A small helical binder against a DUF177 domain protein

A leucine on one of the target's helices offered a greasy foothold in a stretch otherwise rich in charge. The target was a DUF177 domain-containing protein from Parachlamydiaceae, possibly just one domain of it, and the binder was a 65-residue, three-helix minibinder. Every structure and outcome here came from computer prediction, and none from the bench.

Target sequence: MDDVFKIYVDQLRDGHEKDIHESLSPEFLDVNERDLDFKKIVELKGVAYTAEDELVLNWTIQAEALIACSICDEKVPVEIYIDNFYHSEPLSEIKGAIFNFKDLLRETILLEVPAFAECNDGNCPRRQEVSKYLKEPSQDQTDEEDGYQPFADLDWKQ

Starting binder: SMTLLRRIYEFIMNTPDDSPDLEIVYEFLEGLADYYERNGMYWQEDVAEWLMRVAEAAIERGRNQ

Here is the predicted structure of the unmutated complex.
């Protein structure tokens, strides 16, 4: 199981690309929380190669998250699909010519988990029941101000 | 739309390695990871801690040029 997450960089010499095709048990995602779970196989495919003293990964990643509906709390399947995932790692930082991508893959997938999900394609049948108990929000815009100065230039809503 | 963690990742990846903003982001992520841990948001804590390592690697590259 752990060997599936290893890239042996010595095998990539002379400009060889390694094709990577893996169907991974979601166990490595190590998440079974009330609001997020993963049950389906994670599909990983693409290439690894070396260029200019770096290991380069270029992958397509597909997973399915189960996310609690923001209104009724039932689990909603949400596709996580990362096309053209690109990562480079300096060879000088790779000890023993073995790159373990388990953490990289796990966190890359988790980065794509949406903050909210709603069942029935955004039309949760329980919305009317819940909406009469919802407070009218004085801060109805999401995250207008987070207080962290270096992010003031980011366009959060492109 | 992007989540906060995704926005932080994009910021780190687009910031020059020698920018002092990386150290500011690292400190922000420390506080964010602590917040997630205290509130039982464990996978968000894991992502925040990973982002700290990404920022730290960039900081080290900037020091070594």
């Amino acid at each position: 199981m752990d060997d599936v997450f290893k890239i042996y960089v010595d095998q990539l010499r002379d400009g060889h690309e390694k094709d990577i095709h893996e169907s991974l048990s979601p166990e490595f995602l190590d998440v079974n929380e009330r609001d997020l779970d993963f049950k389906k196989i994670v599909e990983l495919k693409g290439v690894a190669y070396t260029a200019e003293d770096e290991l380069v990964l270029n992958w397509t990643i597909q997973a399915e998250a189960l996310i609690a509906c923001s209104i009724c709390d039932e689990k909603v399947p949400v596709e996580i699909y990362i096309d053209n995932f690109y990562h480079s790692e300096p060879l000088s930082e790779i000890k023993g010519a073995i790159f373990n991508f388990k953490d990289l893959l796990r966190e890359t997938i988790l980065l794509e988990v949406p903050a909210f999900a709603e069942c029935n394609d955004g039309n949760c049948p329980r919305r009317q029941e819940v909406s009469k108990y919802l407070k009218e929000p004085s801060q109805d815009q999401t995250d207008e101000e987070d207080g962290y100065q270096p992010f003031a230039d980011l366009d959060w809503k492109q | 739309s992007m989540t906060l963690l995704r926005r932080i990742y994009e910021f780190i990846m687009n910031t020059p390695d020698d920018s002092p903003d990386l150290e500011i982001v690292y400190e922000f992520l420390e506080g964010l990871a602590d917040y997630y841990e205290r509130n039982g948001m464990y996978w968000q804590e894991d992502v925040a801690e990973w982002l700290m390592r990404v920022a730290e690697a960039a900081i080290e590259r900037g020091r070594n040029q």

That leucine, target L111, met binder Y9, V47 and W50. Binder W43 nestled among target V31, E33, L36, L110 and V113, while binder I8, V25 and F28 lay against F151 in the target's tail. Every substitution that follows was made in the binder.

We began with Q44K, on helix 3, where the glutamine only grazed target E33 and D35. The model said it greatly strengthened the interface, and it became the current lead. The binder shifted, the lysine formed a salt bridge with target D143, and binder V25 and F28 reached target L154 and W156. A positive charge probably suited these acidic surroundings.

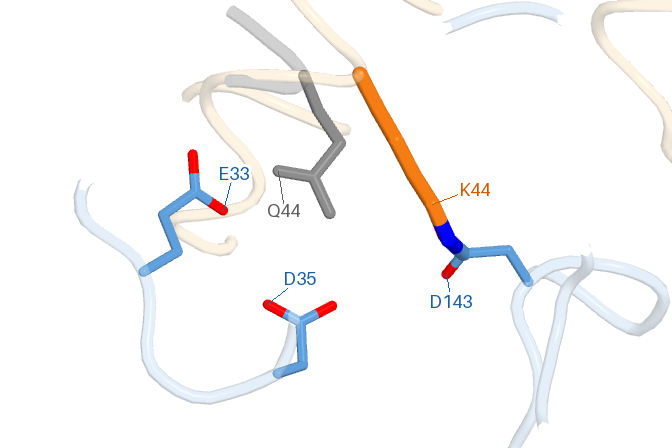
Q44K with target E33, D35 and D143, the old side chain in gray, the new one in orange and target residues in blue. In every panel, a dashed line is a polar contact in that particular model; the description keeps to bonds found in a majority of the models.

L32F enlarged a helix 2 leucine that rested on target Y148. It was evaluated for predicted binding, and the call was unfavorable. The ring added target P150 and F151, but binder F11 and V25 lost L154, and F28 lost Y148. The extra bulk may have displaced its neighbors.

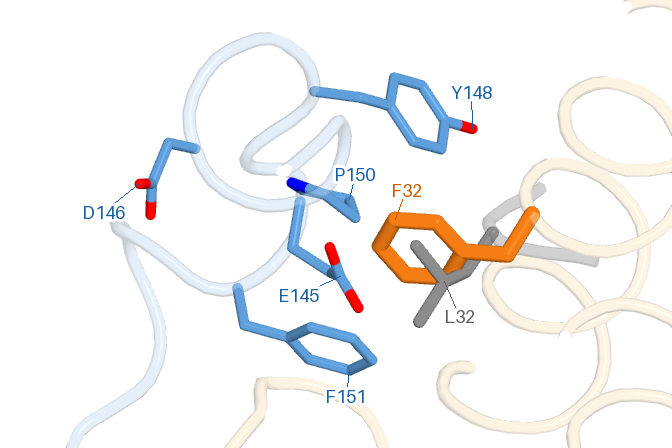
L32F with target Y148, P150 and F151.

F11L removed a helix 1 ring that lay against target L154. The variant's predicted binding paralleled the current lead's, so F11 stayed. The leucine found no lasting partner, and the binder moved, losing its V25 and F28 contacts with target L154 and W156. Those tail contacts appeared dispensable.

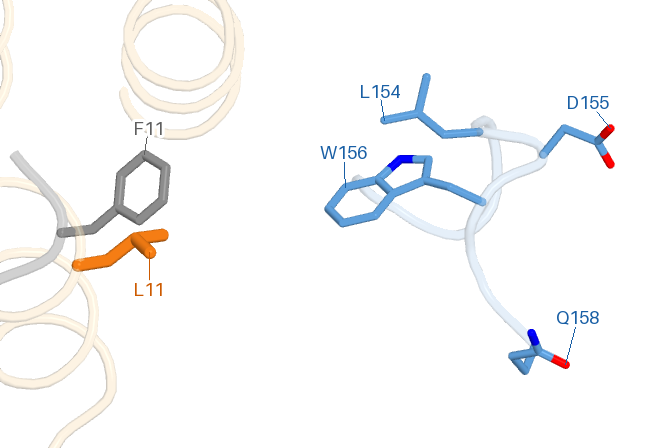
F11L with target L154 and W156.

Let's talk about V25A, which trimmed a helix 2 valine that also touched target L154. It helped predicted binding and was carried forward. The alanine made no stable contact, and binder F11 let go of L154. The contacts did not explain the gain, though alanine generally favors a helix more than valine does.

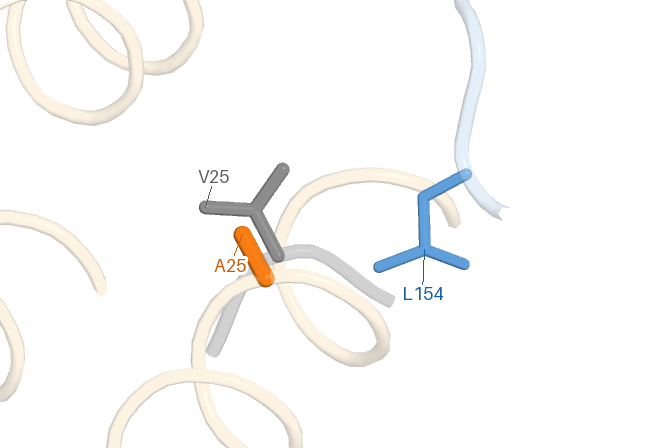
V25A with target L154.

V47Q put an amide on helix 3, where valine sat against target L110. The model said it severely weakened the interface. No reliable binding arrangement emerged, plausibly because a polar group had entered a leucine patch without adequate compensation.

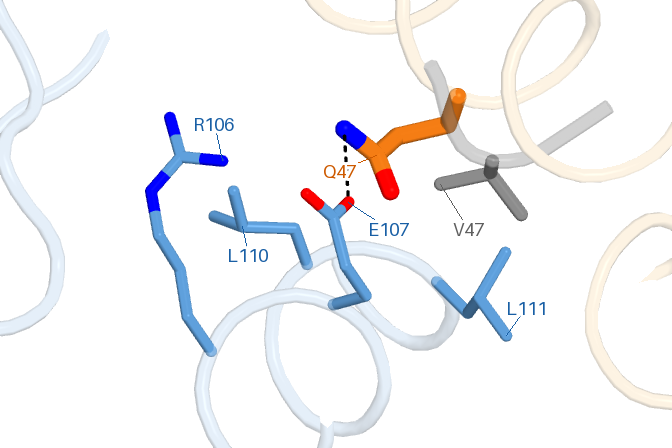
V47Q with target R106, E107, L110 and L111.

M41R changed a loop methionine that just brushed target E33. The call on predicted binding was strongly unfavorable. The model could not place the binder with confidence, and so faint an original contact did not explain why. Nearby acid was evidently no guarantee that a positive charge would help.

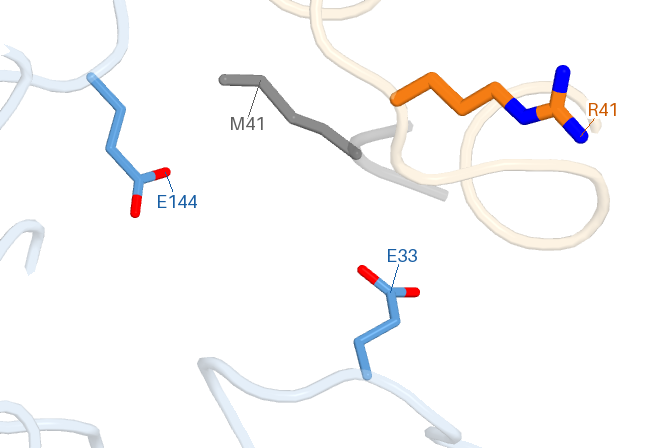
M41R laid onto the earlier design's pose, with target E33 and E144.

Y9Q replaced the helix 1 tyrosine covering target L111. This variant fell far short of the current lead in predicted binding. Its position on the target became uncertain, suggesting that L111 needed the ring's broad nonpolar face.

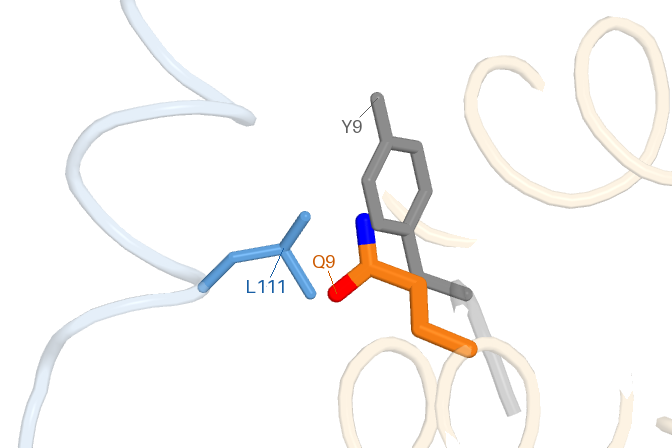
Y9Q laid onto the earlier design's pose, with target L111.

Now consider L5M, at a helix 1 leucine in marginal contact with target L111. It hurt predicted binding badly, leaving no dependable pose. The contacts offered little explanation, although the leucine might have helped hold the binder's own helices together.

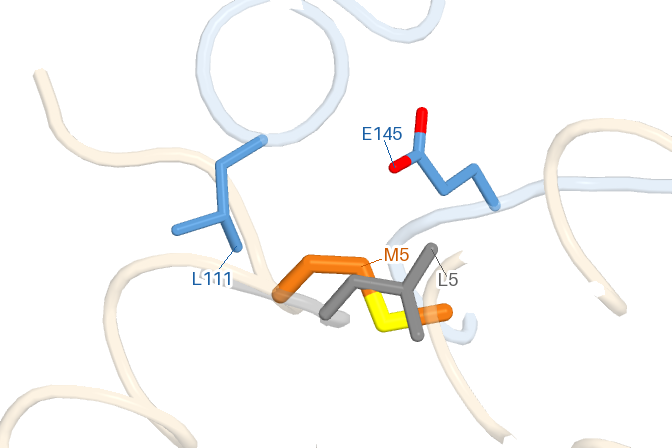
L5M with target L111 and E145.

Y9R+Y35R+Y36F+K44R came as a set. Binder Y9 lay on target L111 and Y35 on Y148, Y36 hydrogen-bonded to E145, and K44 by now paired with E144. The model said the set greatly weakened the interface, and it found no convincing pose. Losing Y9 echoed Y9Q, but the blame could not be divided.

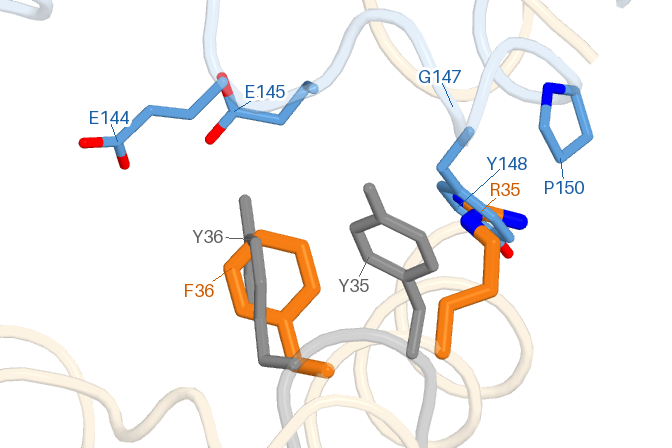
Y35R+Y36F laid onto the earlier design's pose, with target E145 and Y148.

R6P+F11L+Y35M+W43L altered residues that held target E112, W156, Y148 and the pocket around L110, respectively. The verdict on predicted binding was strongly unfavorable, with no trustworthy placement. Proline could have disrupted helix 1, and leucine could have underfilled the tryptophan's pocket, but neither was tested alone.

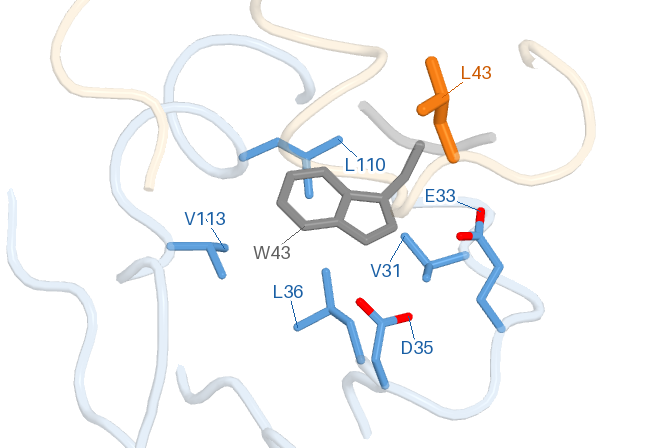
W43L laid onto the earlier design's pose, with target V31, E33, L36, L110 and V113.

In L4R+K44R+V47A+R61K, binder L4 had touched target E145, K44 had paired with E144, V47 had rested on L110, and R61 had no regular partner. Predicted binding trailed the current lead's by a wide margin. No clear pose survived. Reduced cover for L110 was one possible cause among several.

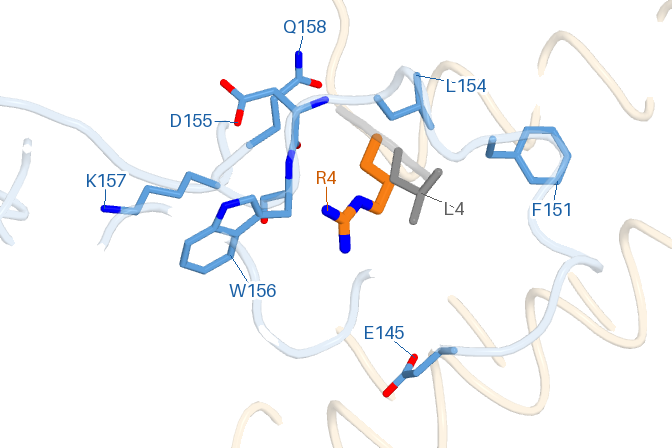
L4R with target E145, F151, L154 and W156.

That brings us to A57R, at a helix 3 alanine with no consistent target contact. It improved predicted binding and joined the current lead. The arginine reached just to target E89 and E93, so attraction to this acidic pair was the likely benefit, despite the light touch.

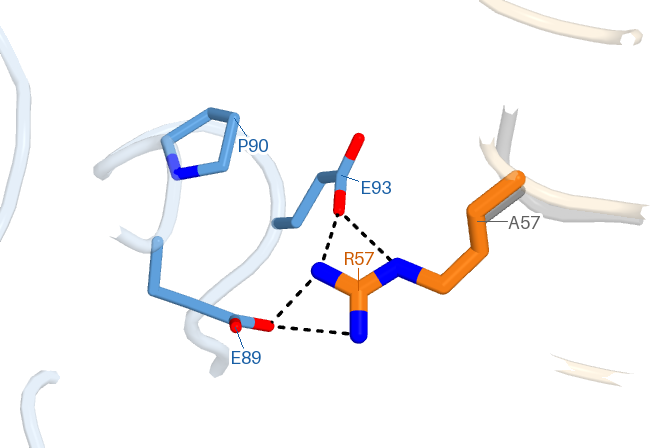
A57R with target E89, P90 and E93.

V47R returned to the valine on target L110. The model said it weakened the interface. The arginine kept L110 and formed a salt bridge with target E107, but the binder shifted. Its Y9 gained target F85 and H87, while its T3, R6 and F28 lost A115, L111 and P150. The salt bridge may have softened the cost compared with glutamine, yet compact, nonpolar valine seemed the better fit.

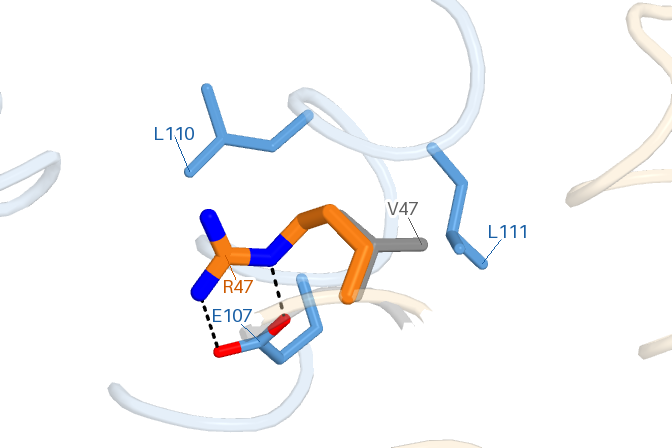
V47R with target E107, L110 and L111.

Next came T3M+R6A+E27G+E37K. Binder T3 touched target P114 and A115, R6 lay on L111 and paired with E112, and neither glutamate had a steady partner. The call on predicted binding was favorable, and all four were kept. M3 settled on target L111 and A115, A6 merely skimmed L111, and G27 and K37 stayed clear. Binder V47 and L51 also gained L111, and S1 made a backbone hydrogen bond with A115. Fuller burial of L111 may have outweighed the lost salt bridge, though no single substitution could take the credit.

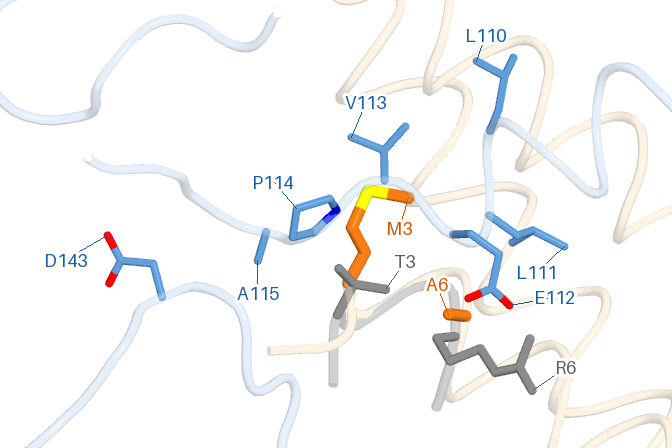
T3M+R6A with target L111, E112, P114 and A115.

D17P+I24Y+W43F+W50Y changed a loop aspartate with no settled contact, an isoleucine on target F151, the pocket tryptophan, and a tryptophan on target L104 and E107. The variant greatly underperformed the current lead in predicted binding and could not be placed reliably. Smaller rings may have covered too little, and phenylalanine lacks tryptophan's hydrogen-bond donor, but the other changes could also have mattered.

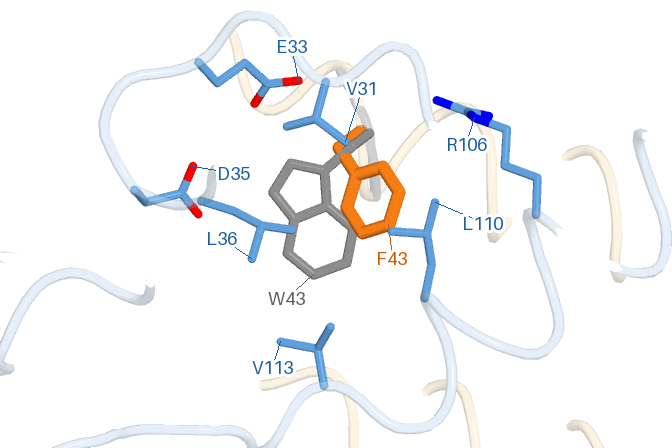
W43F laid onto the earlier design's pose, with target V31, E33, D35, L36 and L110.

Take F11M, with the phenylalanine once again on target L154. It left predicted binding about the same and was not adopted. Methionine touched target W156 instead, while binder R7 lost that contact. As with leucine, the ring seemed replaceable by another nonpolar side chain.

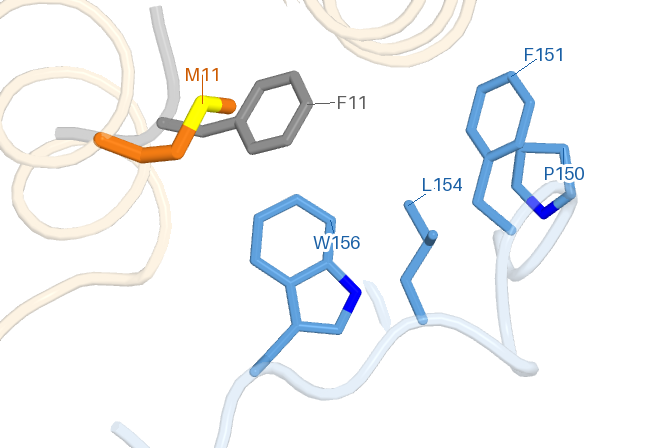
F11M with target L154 and W156.

In L5H+F11K+R57H+R61I, binder L5 had grazed target L111, F11 had rested on L154, R57 by now formed salt bridges with E89 and E93, and R61 had brushed E93. The model said the interface was much weaker. H5 met L111, K11 met W156, H57 kept only a hydrogen bond to E93, and I61 lost touch. The binder shifted, and its M3 left L111 and A115. Lost charge near the glutamates was a plausible contributor.

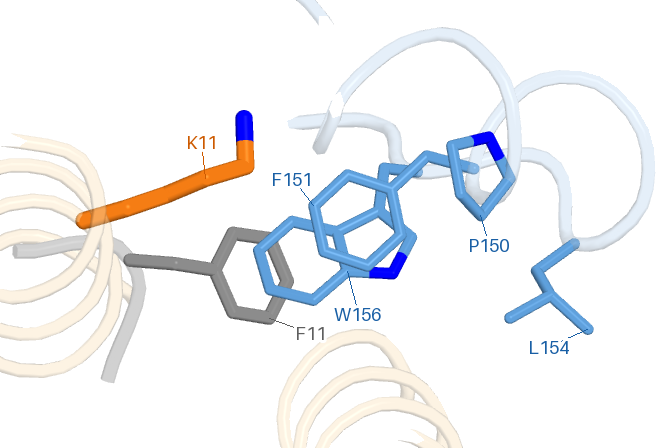
F11K with target F151, L154 and W156.

R57M on its own replaced the arginine bridging target E89 and E93. The call on predicted binding was strongly unfavorable. Methionine hardly touched either glutamate, and the binder moved, gaining tail contacts at L154 and F151 while losing others at A115 and W156. Since alanine had also been inferior here, charge probably mattered more than length.

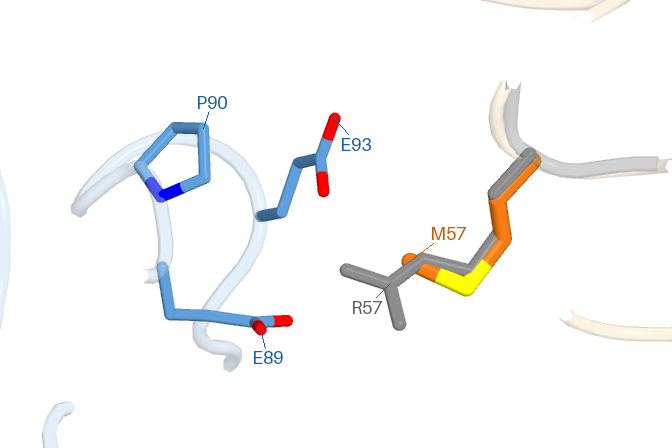
R57M with target E89, P90 and E93.

The best design overall therefore carried T3M+R6A+V25A+E27G+E37K+Q44K+A57R. Its predicted binding was far better than the starting design's, and the modelled interface was a confident one.

Final binder: SMMLLARIYEFIMNTPDDSPDLEIAYGFLEGLADYYKRNGMYWKEDVAEWLMRVAERAIERGRNQ

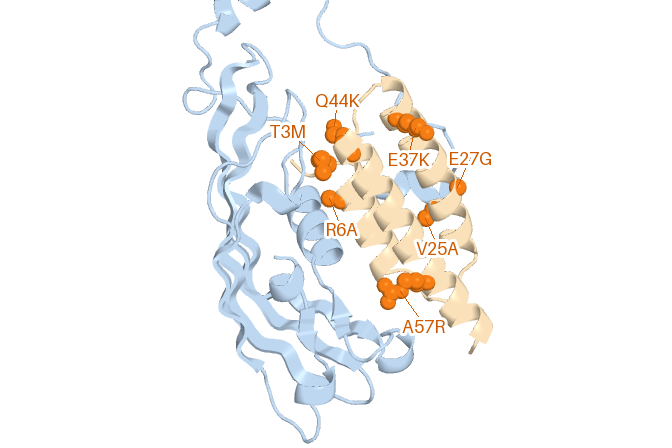
The whole final complex, with the target in pale blue, the binder in pale orange and side chains that differ from the start as orange spheres.

So what did this target want? The predictions favored nonpolar cover for target L110 and L111, from a ring at binder position 9 and a compact valine at 47, joined by M3 and L51. Binder W43 filled the neighboring pocket and hydrogen-bonded to target E33 and D35, while W50 lay across L104 and E107. Both looked worth keeping, although they were only changed in combinations.

Around that core, the predictions favored well-placed charge. Binder R57 paired with target E89 and E93, and D46, never varied, paired with R106. Lysine was preferred to glutamine at 44, though its salt bridge was absent from the final model. Toward the target's tail, binder I24 and F28 covered F151, position 11 tolerated other nonpolar residues, and alanine was preferred to valine at 25.

The predictions argued against glutamine at 9 or 47, arginine at 41 or 47, phenylalanine at 32, methionine at 5, and removing the charge at 57. Extra contacts with the tail did not by themselves make a design better.